# Minibinder recognition of a Vibrio cyclophilin-like protein

The surface covered by the binder on the cyclophilin TM1367-like domain-containing protein from Vibrio is built mainly of strands and loops, with a few helical residues. The strands display arginines and aromatic rings, while one loop offers a nonpolar stretch rich in proline and leucine.

Target sequence: MTQITIRINNIEYSATLNQTDTAQRILSSLPIKGRVRRWGDEIYFPIPLLIDECIEAKTEVEVGDLAYWPPGQAFCVFFGSTPYSHSKKPVAASPVNVFGSLLDLPNQLFDIKDNAQVEIFLA

Starting minibinder, 83 residues: GKIYQIRNWEKGNKGEPYVLALKIPENLSEEERKILEEAFANIQSIMYEGREEAIEKVEEIAEQFENGEITAEEFAEEIKKLQ

The predicted pose of the binder on its target:
């Protein structure tokens, strides 16, 4: 399993990448930097990859999922409900390509604010 | 074609990001895609750093590319010069 590190505000979160083409494309583009936007219990930021919506793309994802959102070219981290959710299950604004998952969900995730710096790199 | 969007929340207004949007050709070769992705990474770095003068030049270069006045290779080269 390929592991990556997501560093935000000097806190590191470990995640694993799945076997999708999206995951491979992201792996090959590391390291990635950006500044996040908070949207409910989701953070996202644009990355410099042009990836099409995959056939398995979906709007209802799991807590801990990493996903790519094609309309915004965004790396997304879902850790709870979003404004589109009807439950604690995360719901994206439109279909996303799930490409990995967080290894755990520490409470610090819920304190991340808009414009926080993020770095993604190989573990 | 597909629209590529780069968002900078620090440059934007309250609650709204500054957005640079590019119309991307549908029939990109694999090589053209890689060239554009490299340019997008450099643009994101420029926007992340908040370099206002360079961001204005990015907008000009992006318009030229969108209008077909320059190629993907020329676009990427001009963006690289702003580093």
């Amino acid at each position: 399993m390929t592991q990556i590190t997501i560093r935000i505000n000097n806190i590191e979160y470990s995640a694993t990448l799945n076997q999708t083409d999206t995951a491979q494309r992201i792996l090959s583009s590391l390291p990635i930097k950006g500044r996040v936007r908070r949207w409910g219990d989701e953070i996202y930021f644009p990355i410099p990859l042009l990836i099409d919506e995959c056939i398995e793309a979906k709007t209802e994802v799991e807590v801990g999922d990493l996903a790519y959102w094609p309309p915004g070219q965004a790396f997304c981290v879902f850790f709870g409900s979003t404004p589109y959710s009807h439950s604690k299950k995360p719901v994206a604004a439109s279909p996303v390509n799930v490409f990995g998952s967080l290894l755990d969900l520490p409470n610090q995730l819920f304190d991340i604010k808009d414009n926080a710096q993020v770095e993604i790199f190989l573990a | 074609g597909k629209i590529y969007q780069i968002r900078n929340w620090e440059k934007g207004n309250k609650g709204e990001p500054y957005v640079l949007a590019l119309k991307i050709p549908e029939n990109l070769s694999e090589e053209e895609r890689k060239i554009l992705e490299e340019a997008f990474a450099n643009i994101q770095s420029i926007m992340y750093e908040g370099r206002e003068e360079a961001i204005e030049k990015v907008e000009e270069i992006a318009e030229q590319f969108e209008n077909g006045e320059i190629t993907a290779e020329e676009f990427a080269e001009e963006i690289k010069k702003l580093q």

All structures and binding effects described here are computed, and none is measured in an experiment. Each trial mutates the reference, meaning the best binder so far, and is compared with it. Residues belong to the binder unless assigned to the target.

Trial 1. Glu37Asp shortens an acidic side chain in the first helix. Its original partners are unknown, because the starting design cannot be placed reliably on the target. The mutation is predicted to diminish binding. The variant's placement is also uncertain, so contacts offer no explanation.

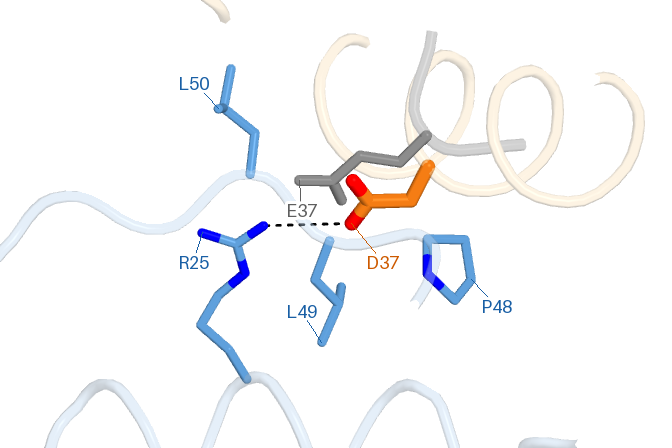
Glu37Asp near target Arg25, Pro48, Leu49 and Leu50, with the old side chain gray, the new one orange and target residues blue. Dashes in these pictures mark polar contacts in a single prediction; a bond that most other predictions lack is treated as absent in the text.

Trial 2. Tyr48Ile replaces an aromatic residue of the same helix, its contacts likewise undefined, with a branched aliphatic one. The variant underperforms in silico. No dependable binding mode emerges to show why.

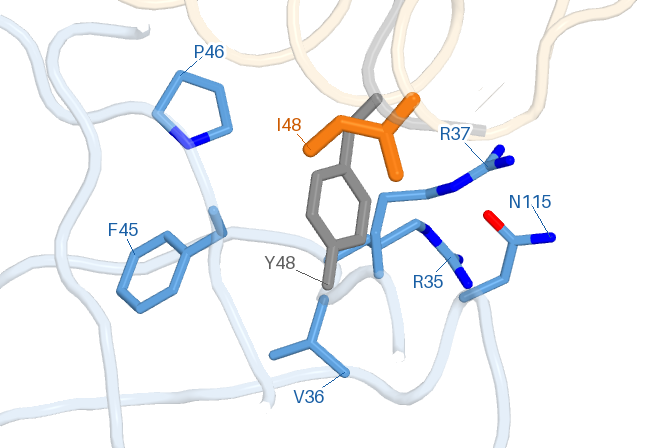
Tyr48Ile near target Arg35, Arg37 and Asn115, with the old binder superimposed on the new pose.

Trial 3. Tyr4Met + Tyr48Phe changes a loop tyrosine and strips the hydroxyl from the helical one, neither with known partners. The pair is predicted to impair binding. The complex remains ill defined, and the two effects cannot be separated.

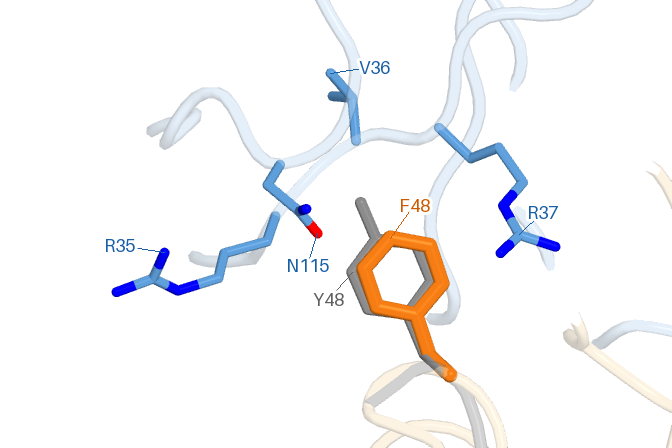
Tyr48Phe near target Arg35, Val36, Arg37 and Asn115, with the old binder overlaid on the new pose.

Trial 4. Trp9Tyr puts a smaller aromatic group at a loop position of uncertain contacts. Predicted binding is essentially unchanged. The binder still lacks a clear placement, and the starting design remains the reference.

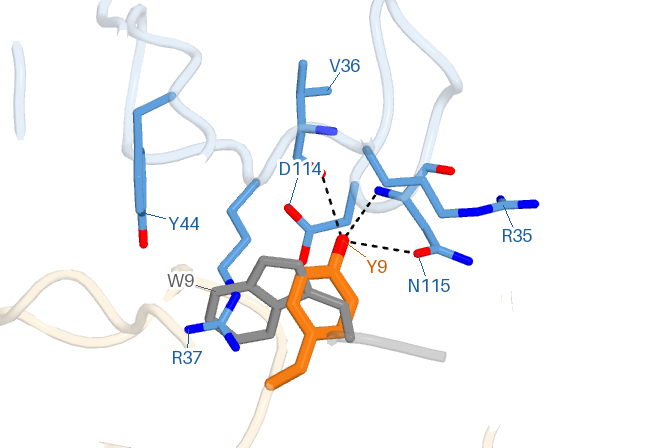
Trp9Tyr with target Arg35, Arg37, Tyr44 and Asn115.

Trial 5. Glu37Ile + Phe40His removes a charge and makes a ring more polar, at helical positions with no assignable partners. The combination underperforms in silico. Its geometry is unresolved, and neither mutation can be singled out.

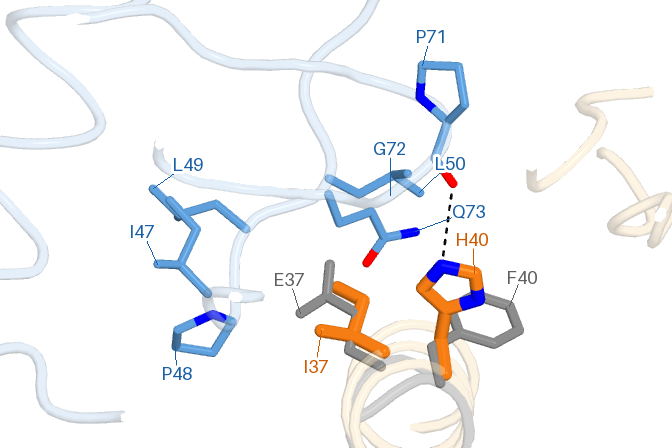
Glu37Ile + Phe40His near target Pro48, Leu50 and Gln73, with the old binder superimposed on the new pose.

Trial 6. Gly50Glu adds an acidic side chain just beyond the first helix, where glycine has no established contacts. The mutation is predicted to boost binding and is carried forward. The binder now adopts a well-defined pose, with Glu50 lying against target Arg35, forming a salt bridge to it and hydrogen bonding to target Asn115. These complementary polar contacts probably help fix the binder's orientation.

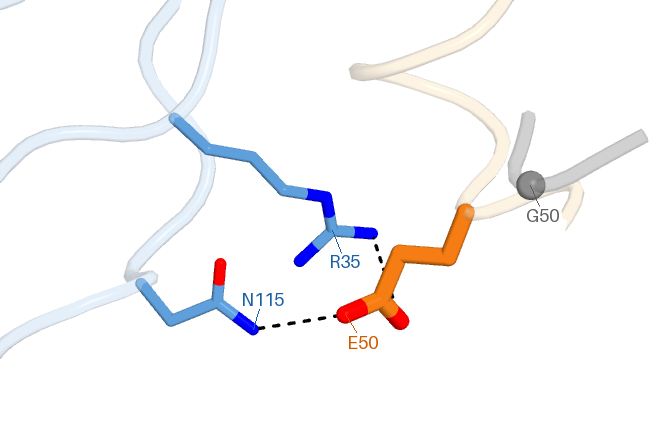
Gly50Glu with target Arg35 and Asn115.

Trial 7. Phe40Leu replaces a ring that rests on target Pro48, Leu50 and Gln73. The variant matches the reference in silico and is not kept. Leucine retains the first two contacts, but the binder shifts. Tyr4 and Tyr48 meet target Ile47 and Arg35, respectively, while Pro17 leaves target Trp39 and Tyr44. Target Arg37 loses a backbone hydrogen bond with Trp9 and gains the like-charged Arg7 as a neighbor. Gains and losses may cancel.

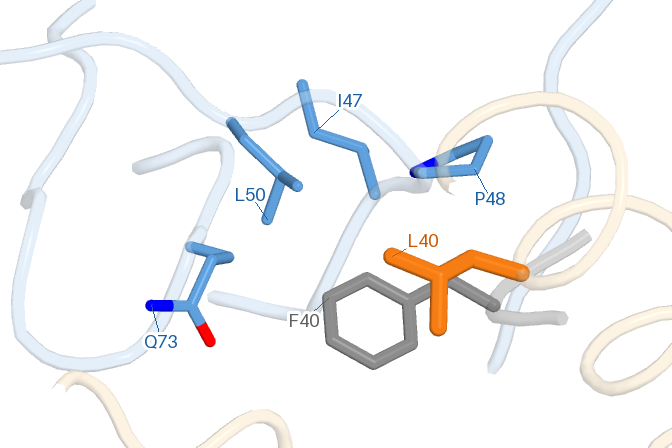
Phe40Leu with target Ile47, Pro48, Leu50 and Gln73.

Trial 8. Ala41Lys lengthens a small helical residue that touches target Pro48. It is predicted to improve binding, and the variant becomes the reference. Lysine meets the same proline, while Trp9 loses its backbone hydrogen bond with target Arg37. A longer chain might cover the proline better, but the contacts do not clearly explain the gain.

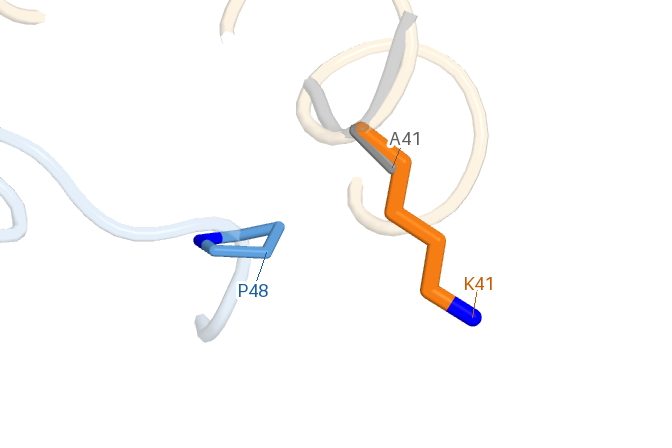
Ala41Lys with target Pro48.

Trial 9. Phe40Met substitutes a flexible thioether chain for the ring, which in this reference contacts target Pro48 and Leu50. The variant outperforms the reference in silico and replaces it. Methionine keeps both partners and reaches target Gln73, although Trp9 parts from target Arg37. An unbranched nonpolar chain plausibly follows this surface better than either phenylalanine or leucine.

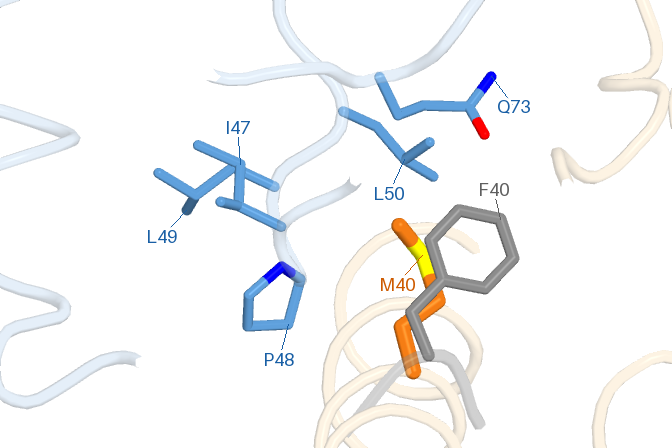
Phe40Met with target Ile47, Pro48, Leu49, Leu50 and Gln73.

Trial 10. Met47Asp places a short acid where methionine only grazes target Arg35. It is predicted to impair binding severely, and the binder can no longer be positioned reliably. A nearby arginine is thus no guarantee that an acid will help. Aspartate's low helix propensity and high cost of desolvation are possible causes.

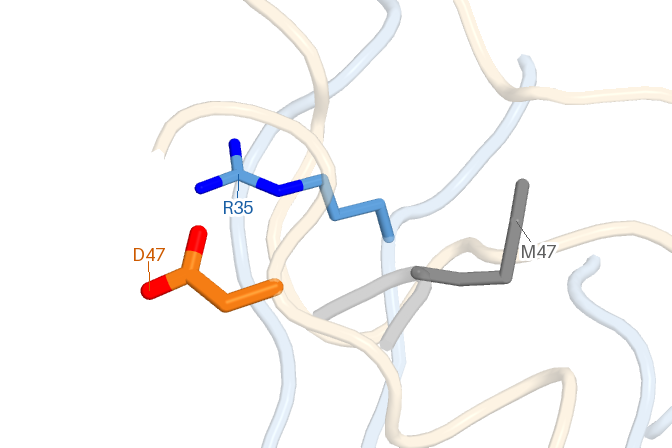
Met47Asp beside target Arg35, with the variant overlaid on the earlier pose.

Trial 11. Lys41Met removes the charge from the long side chain lying on target Pro48. Predicted binding holds steady, and lysine stays. Methionine makes the same contact, suggesting that length matters more here than charge.

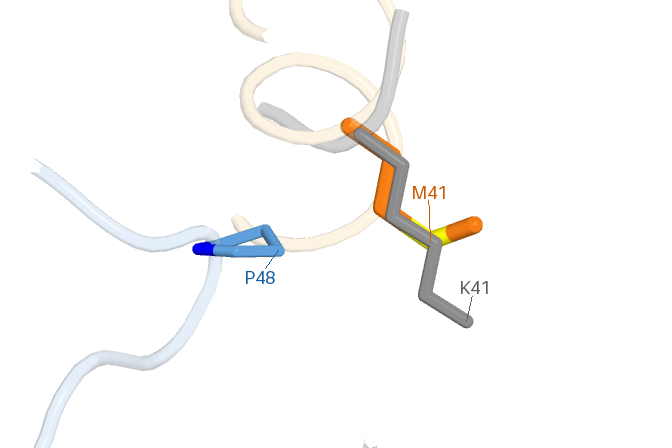
Lys41Met with target Pro48.

Trial 12. Leu28Trp enlarges a loop residue in marginal contact with target Leu50. The mutation is predicted to diminish binding. Tryptophan finds no lasting partner on the target, so its bulk may burden the loop without adding useful packing.

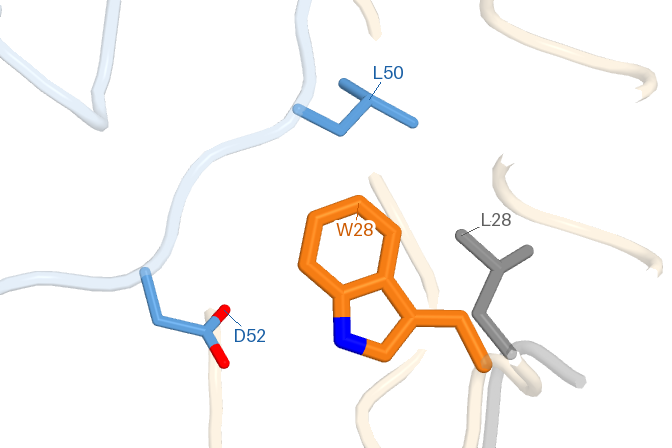
Leu28Trp with target Leu50 and Asp52.

Trial 13. Ile24Val trims a carbon from a loop residue seated against target Leu50. The variant performs on a par with the reference in silico and is not retained. Valine preserves the contact, so the extra carbon appears dispensable.

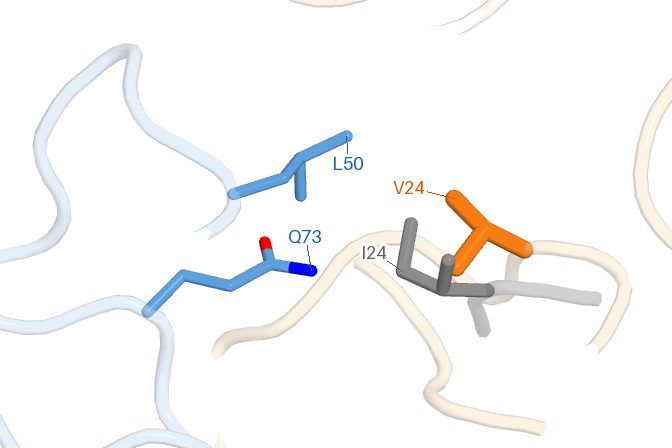
Ile24Val with target Leu50 and Gln73.

Trial 14. Glu16Tyr replaces a loop glutamate that touches and hydrogen bonds to target Tyr84. Little change in binding is predicted, and glutamate stays. Tyrosine lies against target Tyr84 and Ala93 without the hydrogen bond, perhaps an even trade of polar for nonpolar contact.

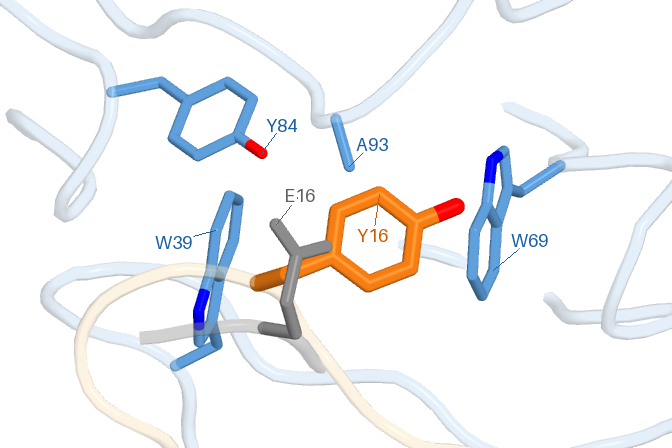
Glu16Tyr with target Trp39, Trp69, Tyr84 and Ala93.

Trial 15. Ala76Leu enlarges a residue of the third helix that has no persistent contact with the target. The mutation is neutral in silico, leaving the reference unchanged. Leucine also stays off the interface, which probably explains the indifference.

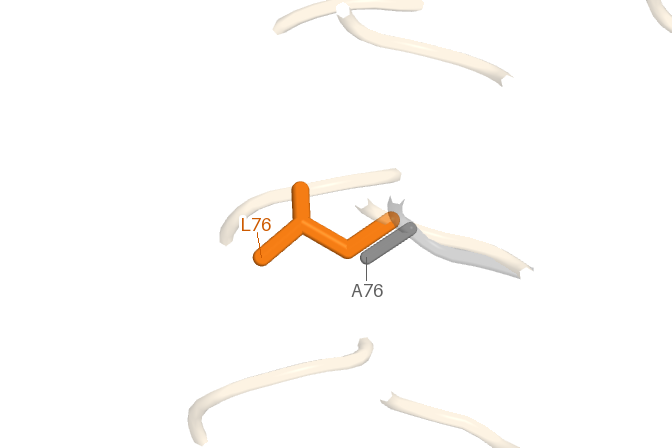
Ala76Leu, with no target residue near enough to be drawn.

Trial 16. Arg33Asn shortens a helical residue that leans on target Leu50 while sitting near the like charge of target Arg25. The variant underperforms markedly in silico. Asparagine loses hold of the target and the binder moves. Lys2 pairs with target Asp52 and Tyr4 meets target Pro48 and Leu50, but Gly15 and Pro17 lose interactions with target Trp39, and Glu16 its hydrogen bond to target Tyr84. Packing by arginine's long chain seems to outweigh any repulsion.

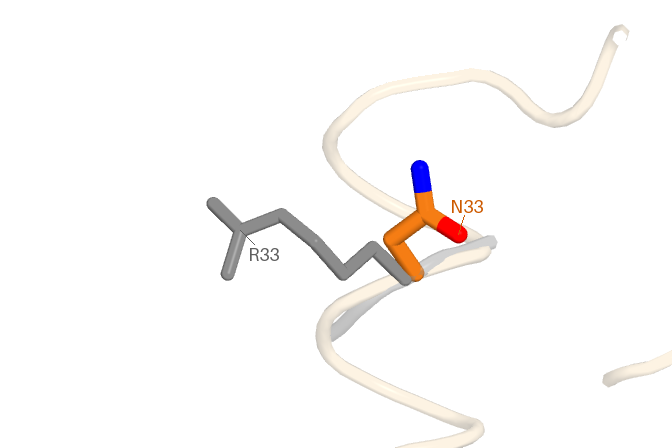
Arg33Asn, with the old binder superimposed on the new pose and no target residue near enough to be drawn.

Trial 17. Glu37Asn + Gln44Arg alters one face of the first helix. Glu37 forms a salt bridge with target Arg25, lies along target Pro48, Leu49 and Leu50, and hydrogen bonds to the backbone of the last. Gln44 touches target Ile32, Lys33 and Pro48 and hydrogen bonds to that lysine's backbone. The pair is predicted to diminish binding sharply, and no reliable pose survives. Lost polar anchors and added positive charge near basic target residues could both contribute, but each mutation's share is unknown.

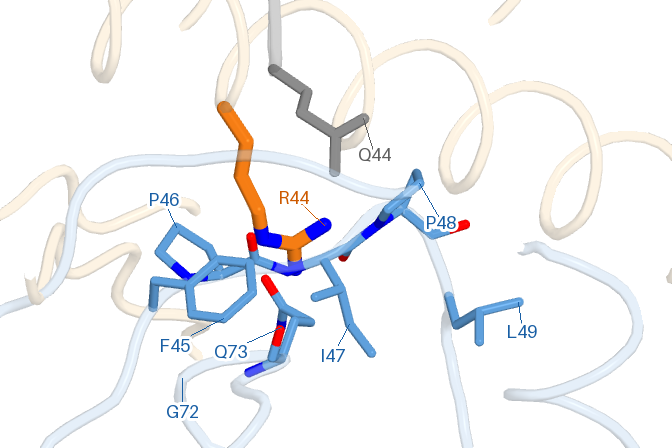
Gln44Arg near target Pro46, Ile47, Pro48 and Gln73, with the variant overlaid on the earlier pose.

Trial 18. Tyr18Glu + Ala76Leu changes a loop tyrosine, linked to target Tyr44 by a backbone hydrogen bond, and the alanine outside the interface. The pair is predicted to boost binding, and both mutations are kept. Glu18 preserves the backbone bond and adds a salt bridge to target Arg37, while Ala21 gains contact with target Gln73. Leu76 still has no target partner and is neutral alone in trial 15, so the new charge pair is the likelier cause.

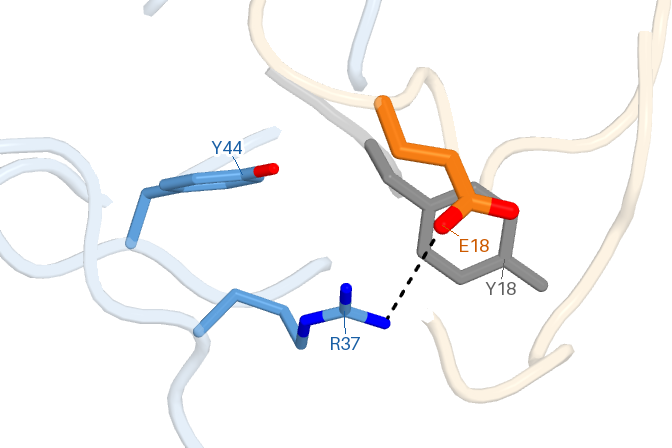
Tyr18Glu with target Arg37 and Tyr44.

The best design of the series carries Tyr18Glu + Phe40Met + Ala41Lys + Gly50Glu + Ala76Leu. It far outperforms the starting design in silico, and its interface is modelled with confidence.

Final sequence: GKIYQIRNWEKGNKGEPEVLALKIPENLSEEERKILEEAMKNIQSIMYEEREEAIEKVEEIAEQFENGEITAEEFLEEIKKLQ

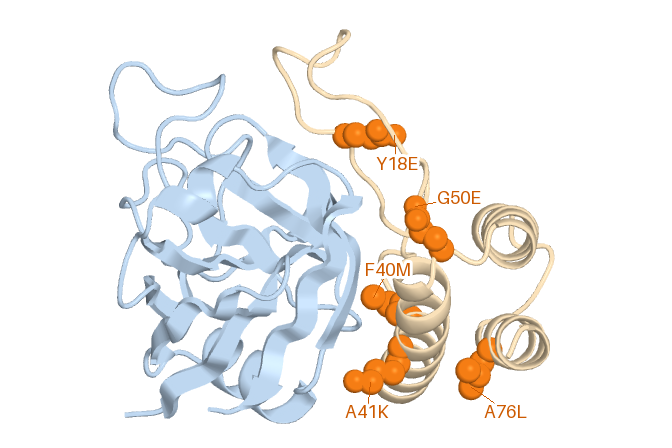
The whole final complex, with the target pale blue, the binder pale orange and side chains that differ from the start as orange spheres.

The predictions favor a binder that pairs glutamates with the target's strand arginines: Glu50 with target Arg35 and Glu18 with target Arg37. Over target Pro48 and Leu50 they favor long, flexible side chains, namely arginine at binder position 33, methionine at 40 and lysine or methionine at 41, with isoleucine or valine sufficient at 24. In the final model, Glu37 and Gln44 tie the first helix to the target's backbone, and Glu37 also pairs with target Arg25. Tyr48 lies across the target's strands and hydrogen bonds to its Glu119, while Pro17 sits among target Trp39, Tyr44 and Trp69.

The predictions disfavor asparagine at 33, aspartate at 37 or 47, tryptophan at 28, isoleucine at 48, and Glu37Asn + Gln44Arg together. Charge complementarity appears to help only when the side chain can reach its partner and the surrounding packing is preserved.